The target is a UPF0029 domain-containing protein from Phytophthora kernoviae, possibly just one domain of it. The site lies mostly on its beta strands, where hydrophobic and charged side chains mix.

Target sequence: MAIIRRSGVKLGPGGLIRAYGAAAQEVLEQAEIIDKVPTQFLRVRTSFSYVDVVKRACEHFTAEFVSQEFTQDATFTLSVPVHNTTQFVDFVKTKSSGRVEVEEL

Starting nanobody: QVQLVESGGGLVRTGGSLRLSCAASGSTSGILLMKWYRQAPGLQREWIATIRNDGRTRYASSVEGRFTGSRENEETVYLYLNNLEPEDTAVYYCEVILAQGGRSYWGQGTQVTVSS

Structure prediction before any mutation:
Amino acid sequence: MAIIRRSGVKLGPGGLIRAYGAAAQEVLEQAEIIDKVPTQFLRVRTSFSYVDVVKRACEHFTAEFVSQEFTQDATFTLSVPVHNTTQFVDFVKTKSSGRVEVEEL
Amino acid sequence: QVQLVESGGGLVRTGGSLRLSCAASGSTSGILLMKWYRQAPGLQREWIATIRNDGRTRYASSVEGRFTGSRENEETVYLYLNNLEPEDTAVYYCEVILAQGGRSYWGQGTQVTVSS
Repeated sequence: MAIIRRSGVKLGPGGLIRAYGAAAQEVLEQAEIIDKVPTQFLRVRTSFSYVDVVKRACEHFTAEFVSQEFTQDATFTLSVPVHNTTQFVDFVKTKSSGRVEVEEL
Repeated sequence: QVQLVESGGGLVRTGGSLRLSCAASGSTSGILLMKWYRQAPGLQREWIATIRNDGRTRYASSVEGRFTGSRENEETVYLYLNNLEPEDTAVYYCEVILAQGGRSYWGQGTQVTVSS
């Protein structure tokens, strides 16, 4: 499943832009499957050193970015499939030696 | 900034029903979810319900089947409390969580008192 940009918008067939062709059709069918999967929101806070760890985790575990805020550190609000949440948390904690904070919302 | 106002609490007999409401105002674009909690005297605050921006709900096992949450609109949710028992006596709080930064705001609470 792709983590790229099915976030925030629930589209029926008529709402997806046809310019993407057959590849877009395949992504749409995958998105419909993902839309049936239960998800939950996480707040993830980290120094900039571990932003790439969070982004890789999102790709690997099919998390979507709901928002990103960059101030003195990085704060992400994510939508994560419930069945991937433990693995997501373990991944970011392990790769950051516990420096990434994760809170279930 | 966001202000939350809970309302609808009061005194009710055992077996009675109430509808609580939580209304958010201010900079409310991007509400992700709204949650209900309660705190009985001498106990820790207990999560009881979550209402997502898409209307899906989840409940603590202690209230499932008796309490129902619903979203009226982006800024307002309800909690229907049915078959109330004295053990449901508590201050009921609403929390809103915004997508931006996952920021959390709390209301001041509304008292529910269930008499025998």

Numbering is sequential along each chain and follows no antibody scheme. All structures and outcomes here are computed, and none has been measured in the lab. Each candidate is built on and compared with the template, the best design so far.

Problem: What happens with leucine 33 to phenylalanine and arginine 52 to leucine? Leu33, in CDR1, rests on the target's Phe41 and Leu105. Arg52, in CDR2, also touches Phe41 and hydrogen bonds to the target's Thr39.

Solution: The predicted loss is large, and no reliable binding pose emerges. Leucine's side chain cannot hydrogen bond, and phenylalanine may crowd its neighbours, so either could be responsible.

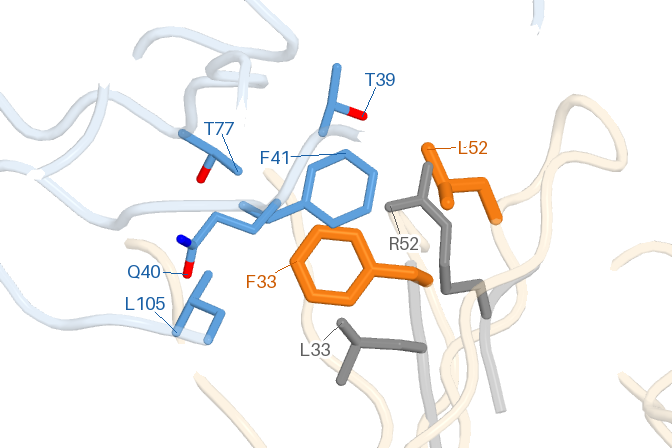
Leucine 33 to phenylalanine and arginine 52 to leucine near the target's Thr39, Phe41 and Leu105, with old side chains gray, new ones orange and target residues blue. Each close-up shows one of several predicted models, with close polar atoms joined by dashes; some don't hold up in repeat predictions, and the text doesn't count them.

Problem: How about glycine 101 to histidine and glycine 102 to histidine, in CDR3? Gly101 only brushes the target, while Gly102's backbone hydrogen bonds to the target's Arg43 and Thr77.

Solution: The modelled interaction gets weaker, and the nanobody's placement becomes uncertain. Neighbouring rings may be too bulky for this stretch of loop.

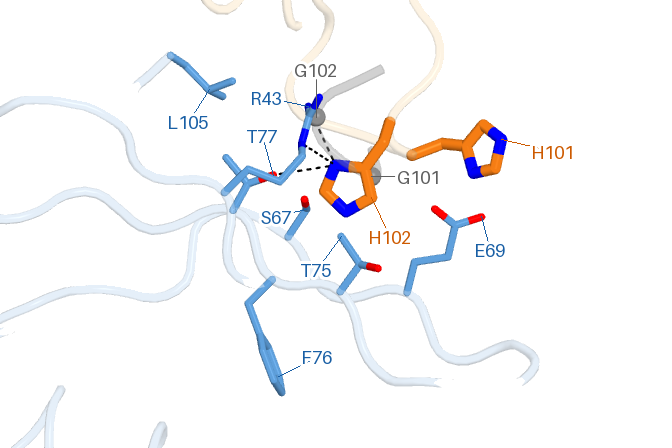
Glycines 101 and 102 to histidine, near the target's Arg43, Glu69 and Thr77.

Problem: What do isoleucine 97 to leucine and arginine 103 to asparagine do? In CDR3, Ile97 leans on the target's Leu105, and Arg103 forms a salt bridge with the target's Glu69.

Solution: They are predicted to be damaging, leaving no trustworthy pose. Neutral asparagine cannot form that bridge, though leucine's different branching may also matter.

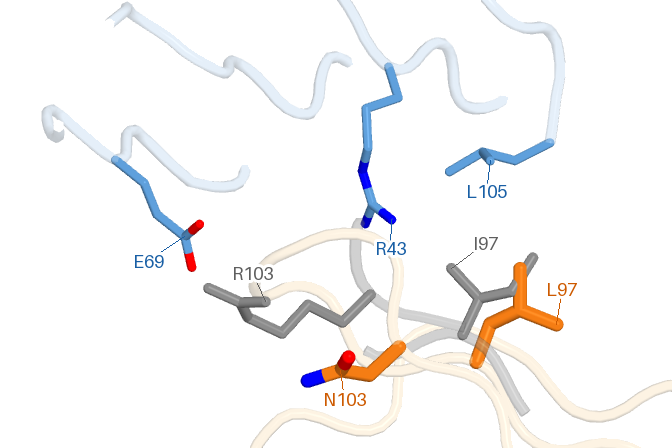
Isoleucine 97 to leucine and arginine 103 to asparagine, near the target's Glu69 and Leu105.

Problem: What follows from leucine 32 to isoleucine and glycine 102 to leucine? Leu32 lies against the target's Phe41, and Gly102 makes its backbone hydrogen bonds.

Solution: A large predicted loss follows, with no dependable pose. Isoleucine branches closer to the backbone and may fit Phe41 poorly, or leucine may overfill position 102.

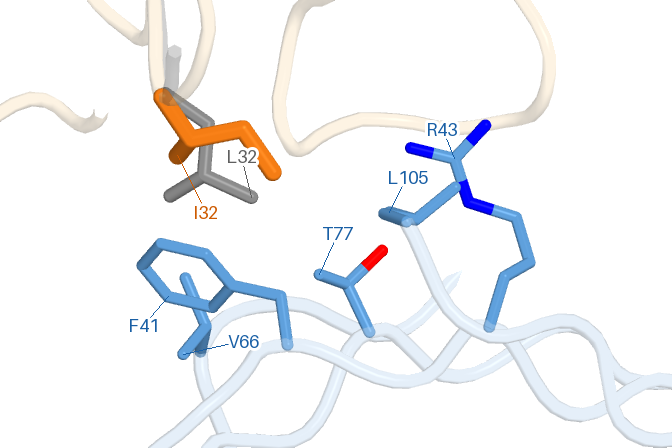
Leucine 32 to isoleucine, near the target's Phe41 and Val66.

Problem: And leucine 32 to valine with alanine 99 to asparagine? Leu32 touches the target's Phe41, and Ala99's backbone hydrogen bonds to the target's Ser67 and Thr77.

Solution: The modelled interaction gets much weaker, and the pose is again unresolved. Valine shortens the hydrophobic reach, while asparagine might disturb the loop's close approach.

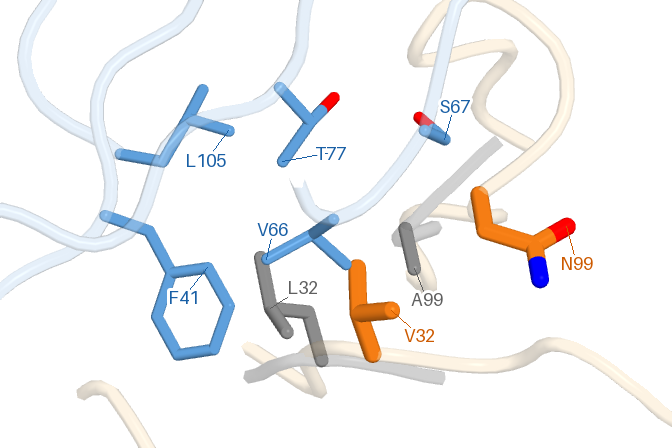
Leucine 32 to valine and alanine 99 to asparagine, near the target's Phe41, Ser67 and Thr77.

Problem: What comes of threonine 50 to serine and arginine 52 to glutamine? Thr50 has no consistent contact, while Arg52 engages the target's Thr39 and Phe41.

Solution: This pair brings a predicted gain and becomes the template. Gln52 keeps the hydrogen bond to Thr39's backbone and lies against the target's Gln40 and Phe41, while Ser50 grazes the target's Leu105. The binder's Leu32, Lys35 and Arg56 pick up contacts, although CDR3 loses its bonds to the target's Thr77. Smaller polar side chains may let CDR2 settle closer.

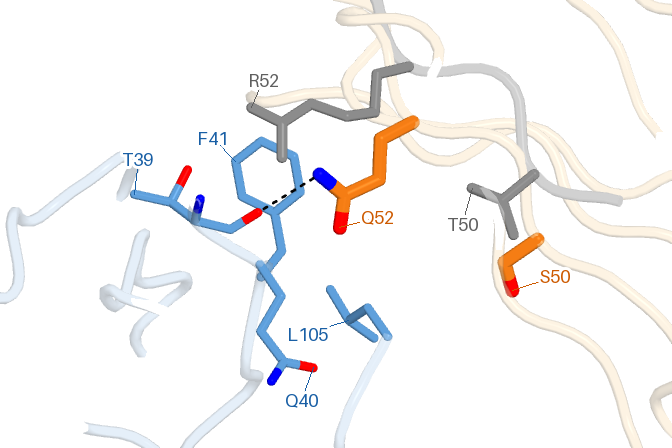
Threonine 50 to serine and arginine 52 to glutamine, near the target's Thr39, Gln40, Phe41 and Leu105.

Problem: What about glutamine 52 to glutamate and arginine 56 to proline? Gln52 hydrogen bonds to the backbone of the target's Thr39, and Arg56 rests on the target's Pro38.

Solution: The pair is predicted to be very damaging, and no convincing pose remains. Glutamate lacks glutamine's hydrogen bond donor, and proline could distort CDR2.

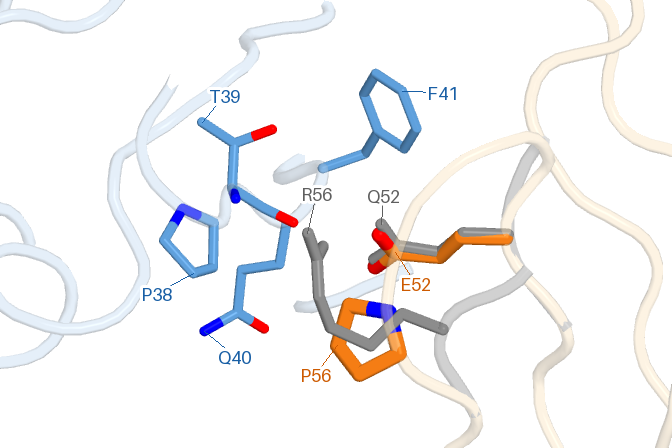
Glutamine 52 to glutamate and arginine 56 to proline, overlaid on the template's pose near the target's Pro38 and Thr39.

Problem: How do serine 50 to threonine and arginine 58 to threonine fare? Ser50 skims the target's Leu105, and Arg58 hydrogen bonds to that residue's backbone.

Solution: The predicted loss is large. Neither threonine holds a contact, and Gln52 loses its bond to the target's Thr39. Threonine is probably too short to stand in for Arg58, though undoing Ser50 may contribute.

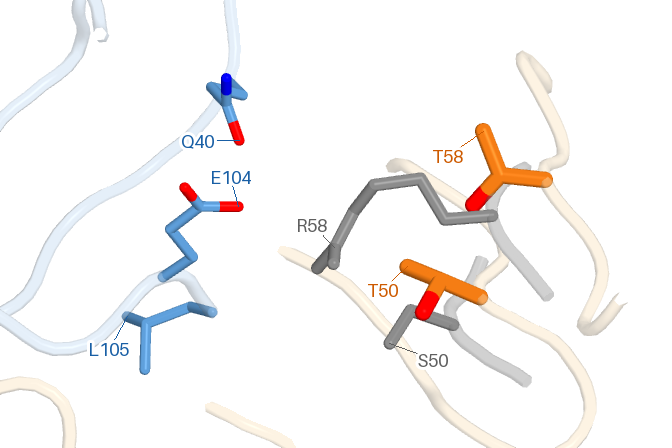
Serine 50 and arginine 58 to threonine, near the target's Glu104 and Leu105.

Problem: What is the effect of asparagine 53 to glutamine and arginine 58 to tyrosine? Asn53 lightly touches the target's Phe41, and Arg58 holds the backbone of the target's Leu105.

Solution: The modelled interaction gets far weaker. The pose shifts, with Tyr58 bonding to the backbone of the target's Thr39 and Gln53 making no lasting contact. Arginine's positive charge may be what suits the end of the target chain.

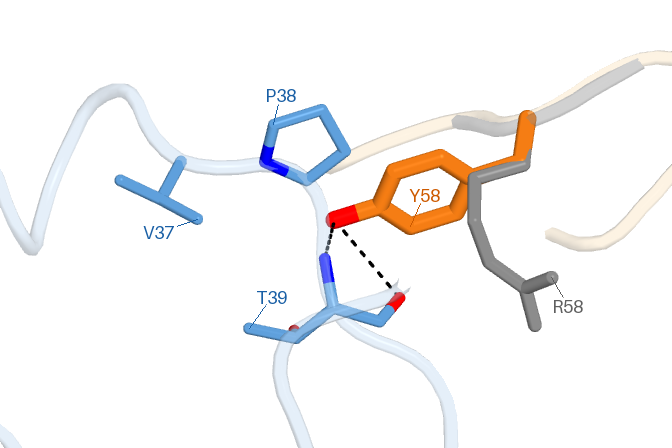
Arginine 58 to tyrosine near the target's Pro38 and Thr39, with the old binder overlaid on the new pose.

Problem: What do arginine 56 to tyrosine and glycine 102 to alanine change? Arg56 sits on the target's Pro38, and Gly102 now only grazes the target's Arg43.

Solution: They are predicted to be tolerated, with no real difference, so the template stays. Tyr56 touches the target's Val82 instead, apparently an even trade, and Ala102 makes only glancing contacts.

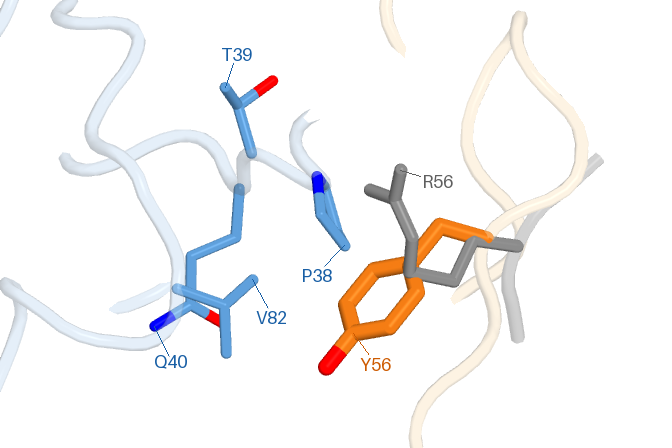
Arginine 56 to tyrosine, near the target's Pro38, Gln40 and Val82.

Problem: What if leucine 33 to valine accompanies arginine 56 to tyrosine? Leu33 touches the target's Leu105, and Arg56 the target's Pro38.

Solution: The modelled interaction gets stronger, and both replacements enter the template. Val33 meets the target's Phe41 and Leu105, Tyr56 spans its Pro38 and Val82, and Gln52 adds a bond to Phe41's backbone. Tyr56 brought no gain alongside Ala102, which hints that compact valine helps, perhaps by allowing a closer fit.

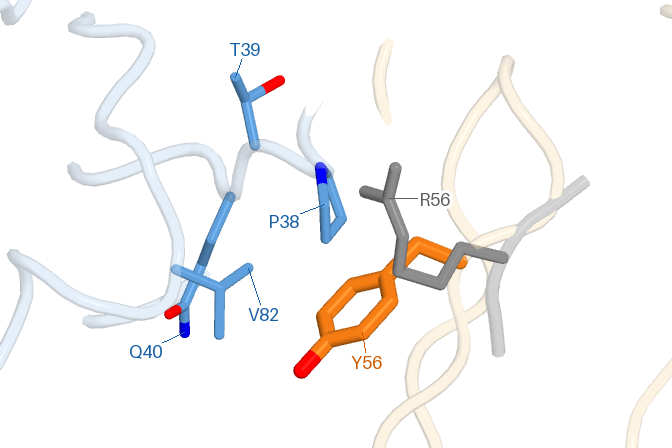
Arginine 56 to tyrosine, beside the target's Pro38, Thr39 and Val82.

Problem: Where do glycine 101 to asparagine and glycine 102 to proline lead? Gly101 brushes the target's Glu69, and in this template Gly102's backbone bonds to the target's Arg43.

Solution: They are predicted to be advantageous, and both are carried forward. Pro102 keeps that bond and nestles against the target's Gln68, Glu69 and Thr75, while Arg103 regains its salt bridge to Glu69. Asn101 makes little contact. Proline may stiffen the loop in a useful shape, though its effect is not isolated.

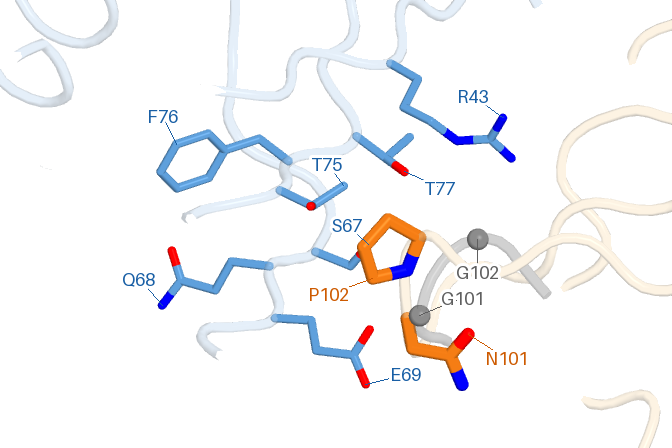
Glycine 101 to asparagine and glycine 102 to proline, near the target's Arg43, Gln68, Glu69 and Thr75.

Problem: What results from tyrosine 56 to arginine and glutamine 100 to asparagine? Tyr56 now lies on the target's Gln40 and Val82, and Gln100 skims the target's Ser67.

Solution: Predicted binding is about the same, and the template stands. Arg56 returns to the target's Pro38, and Asn100 still skims Ser67. Gln52 and Arg58 lose some contacts, so the contact changes alone do not explain the tie.

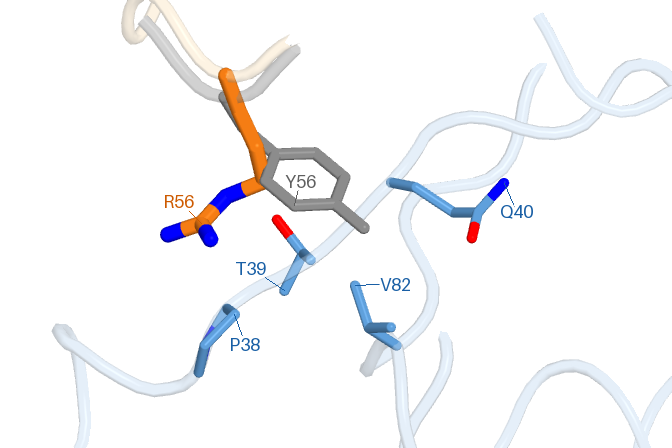
Tyrosine 56 to arginine, near the target's Pro38, Gln40 and Val82.

Problem: How about glutamate 95 to tyrosine and arginine 103 to asparagine? Glu95 forms a salt bridge with the target's Arg43, as Arg103 does with the target's Glu69.

Solution: A large predicted loss results. Neither new residue keeps a contact, and Lys35 also loses its bridge to the target's Glu103. New backbone hydrogen bonds from CDR3 apparently cannot make up for the missing charge pairs.

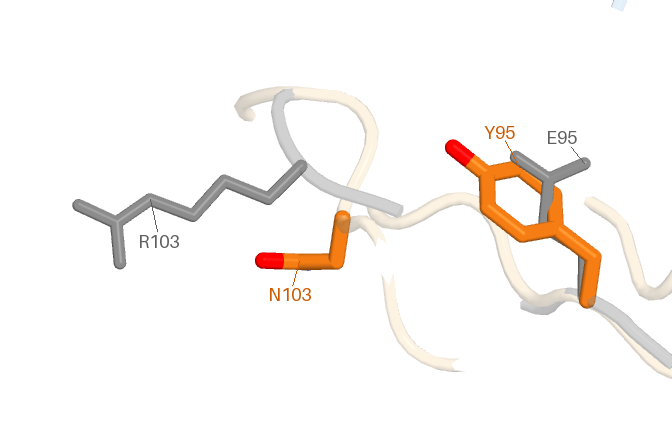
Glutamate 95 to tyrosine and arginine 103 to asparagine, with the old binder overlaid on the new pose and no target residue in range.

Problem: What do proline 102 to serine and serine 104 to aspartate bring? Pro102 rests on the target's Gln68, Glu69 and Thr75, and both it and Ser104 hydrogen bond to the target's Arg43.

Solution: The modelled interaction gets weaker. Ser102 bonds to Glu69, but proline's packing and Arg103's salt bridge disappear. Asp104 fails to engage Arg43 despite its opposite charge, perhaps because the loop is no longer held in position.

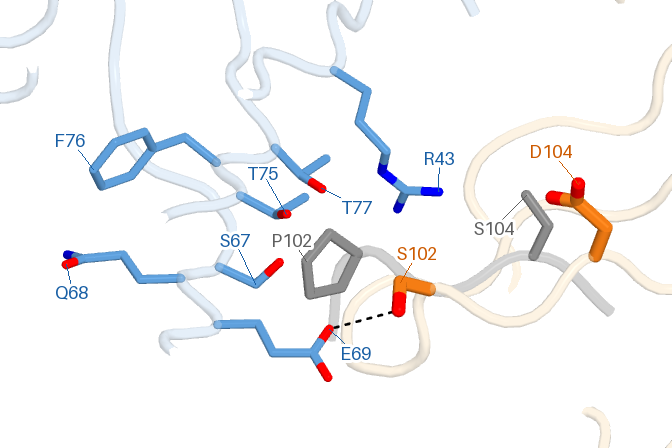
Proline 102 to serine and serine 104 to aspartate, near the target's Arg43, Glu69 and Thr75.

Problem: What happens with serine 29 to phenylalanine and tyrosine 56 to arginine? Ser29 has no regular contact, while Tyr56 touches the target's Gln40 and Val82.

Solution: The pair is predicted to be tolerated, without gain, and is not kept. Phe29 stays off the target and Arg56 only grazes it, suggesting that neither position carries much of the interface.

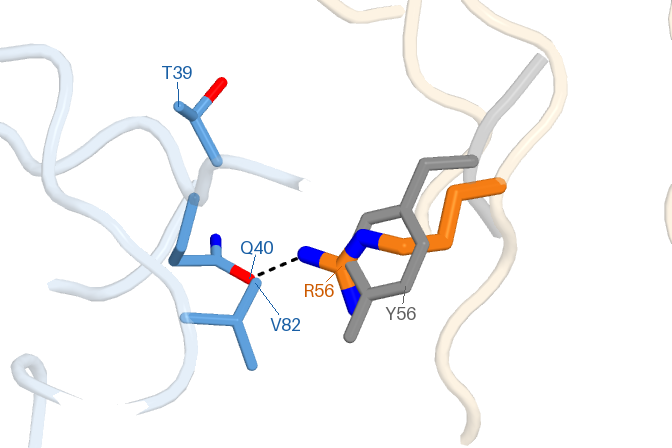
Tyrosine 56 to arginine, beside the target's Thr39, Gln40 and Val82.

Problem: What about leucine 32 to alanine and valine 33 to threonine? Leu32 lies across the target's Phe41 and Val66, and Val33 against its Leu105.

Solution: These replacements are predicted to be very damaging. Ala32 keeps Phe41 but loses Val66, Thr33 still touches Leu105, and Pro102 sheds some packing. A shorter side chain and an added hydroxyl probably suit this hydrophobic patch poorly.

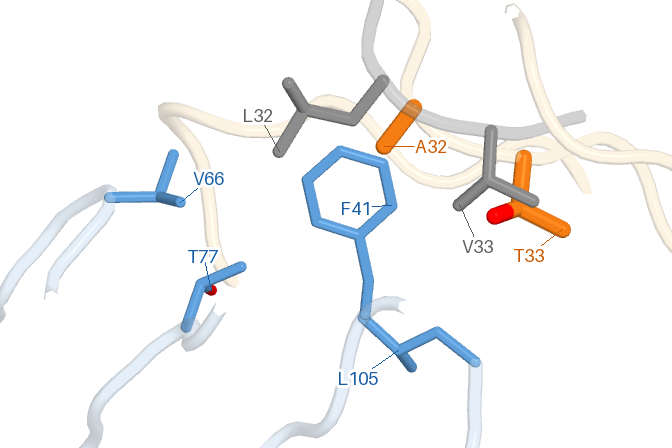
Leucine 32 to alanine and valine 33 to threonine, near the target's Phe41, Val66 and Leu105.

The best design overall carries Val33, Ser50, Gln52, Tyr56, Asn101 and Pro102. It shows a large predicted gain over the start, and its interface is modelled with confidence.

Final nanobody: QVQLVESGGGLVRTGGSLRLSCAASGSTSGILVMKWYRQAPGLQREWIASIQNDGYTRYASSVEGRFTGSRENEETVYLYLNNLEPEDTAVYYCEVILAQNPRSYWGQGTQVTVSS

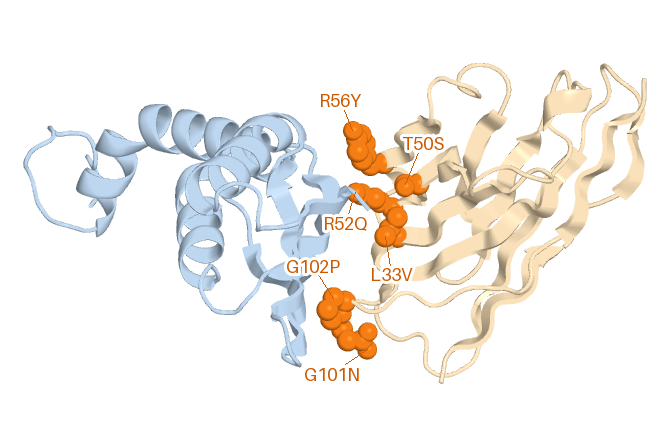
The final complex, with the target pale blue, the binder pale orange and side chains that differ from the start as orange spheres.

Since replacements came in pairs, the lessons for single positions are inferences. The predictions favor covering the target's Phe41, Val66 and Leu105 with aliphatic side chains: Leu32, Val33 and Ile97. They favor small, polar Ser50 by the backbone of the target's Leu105, and neutral Gln52 bonding to the backbone of its Thr39 and Phe41.

Around these, they favor complementary charges: the binder's Lys35, Arg58, Glu95 and Arg103 meet the target's Glu103, Glu104, Arg43 and Glu69, respectively. Compact, rigid Pro102 fits beside Glu69, and Ser104 adds a hydrogen bond to Arg43. Position 56 accepts tyrosine or arginine.

The predictions argue against shortening or rebranching Leu32, putting leucine or glutamate at 52, placing bulky side chains at 102, and giving up the charges at 58, 95 and 103.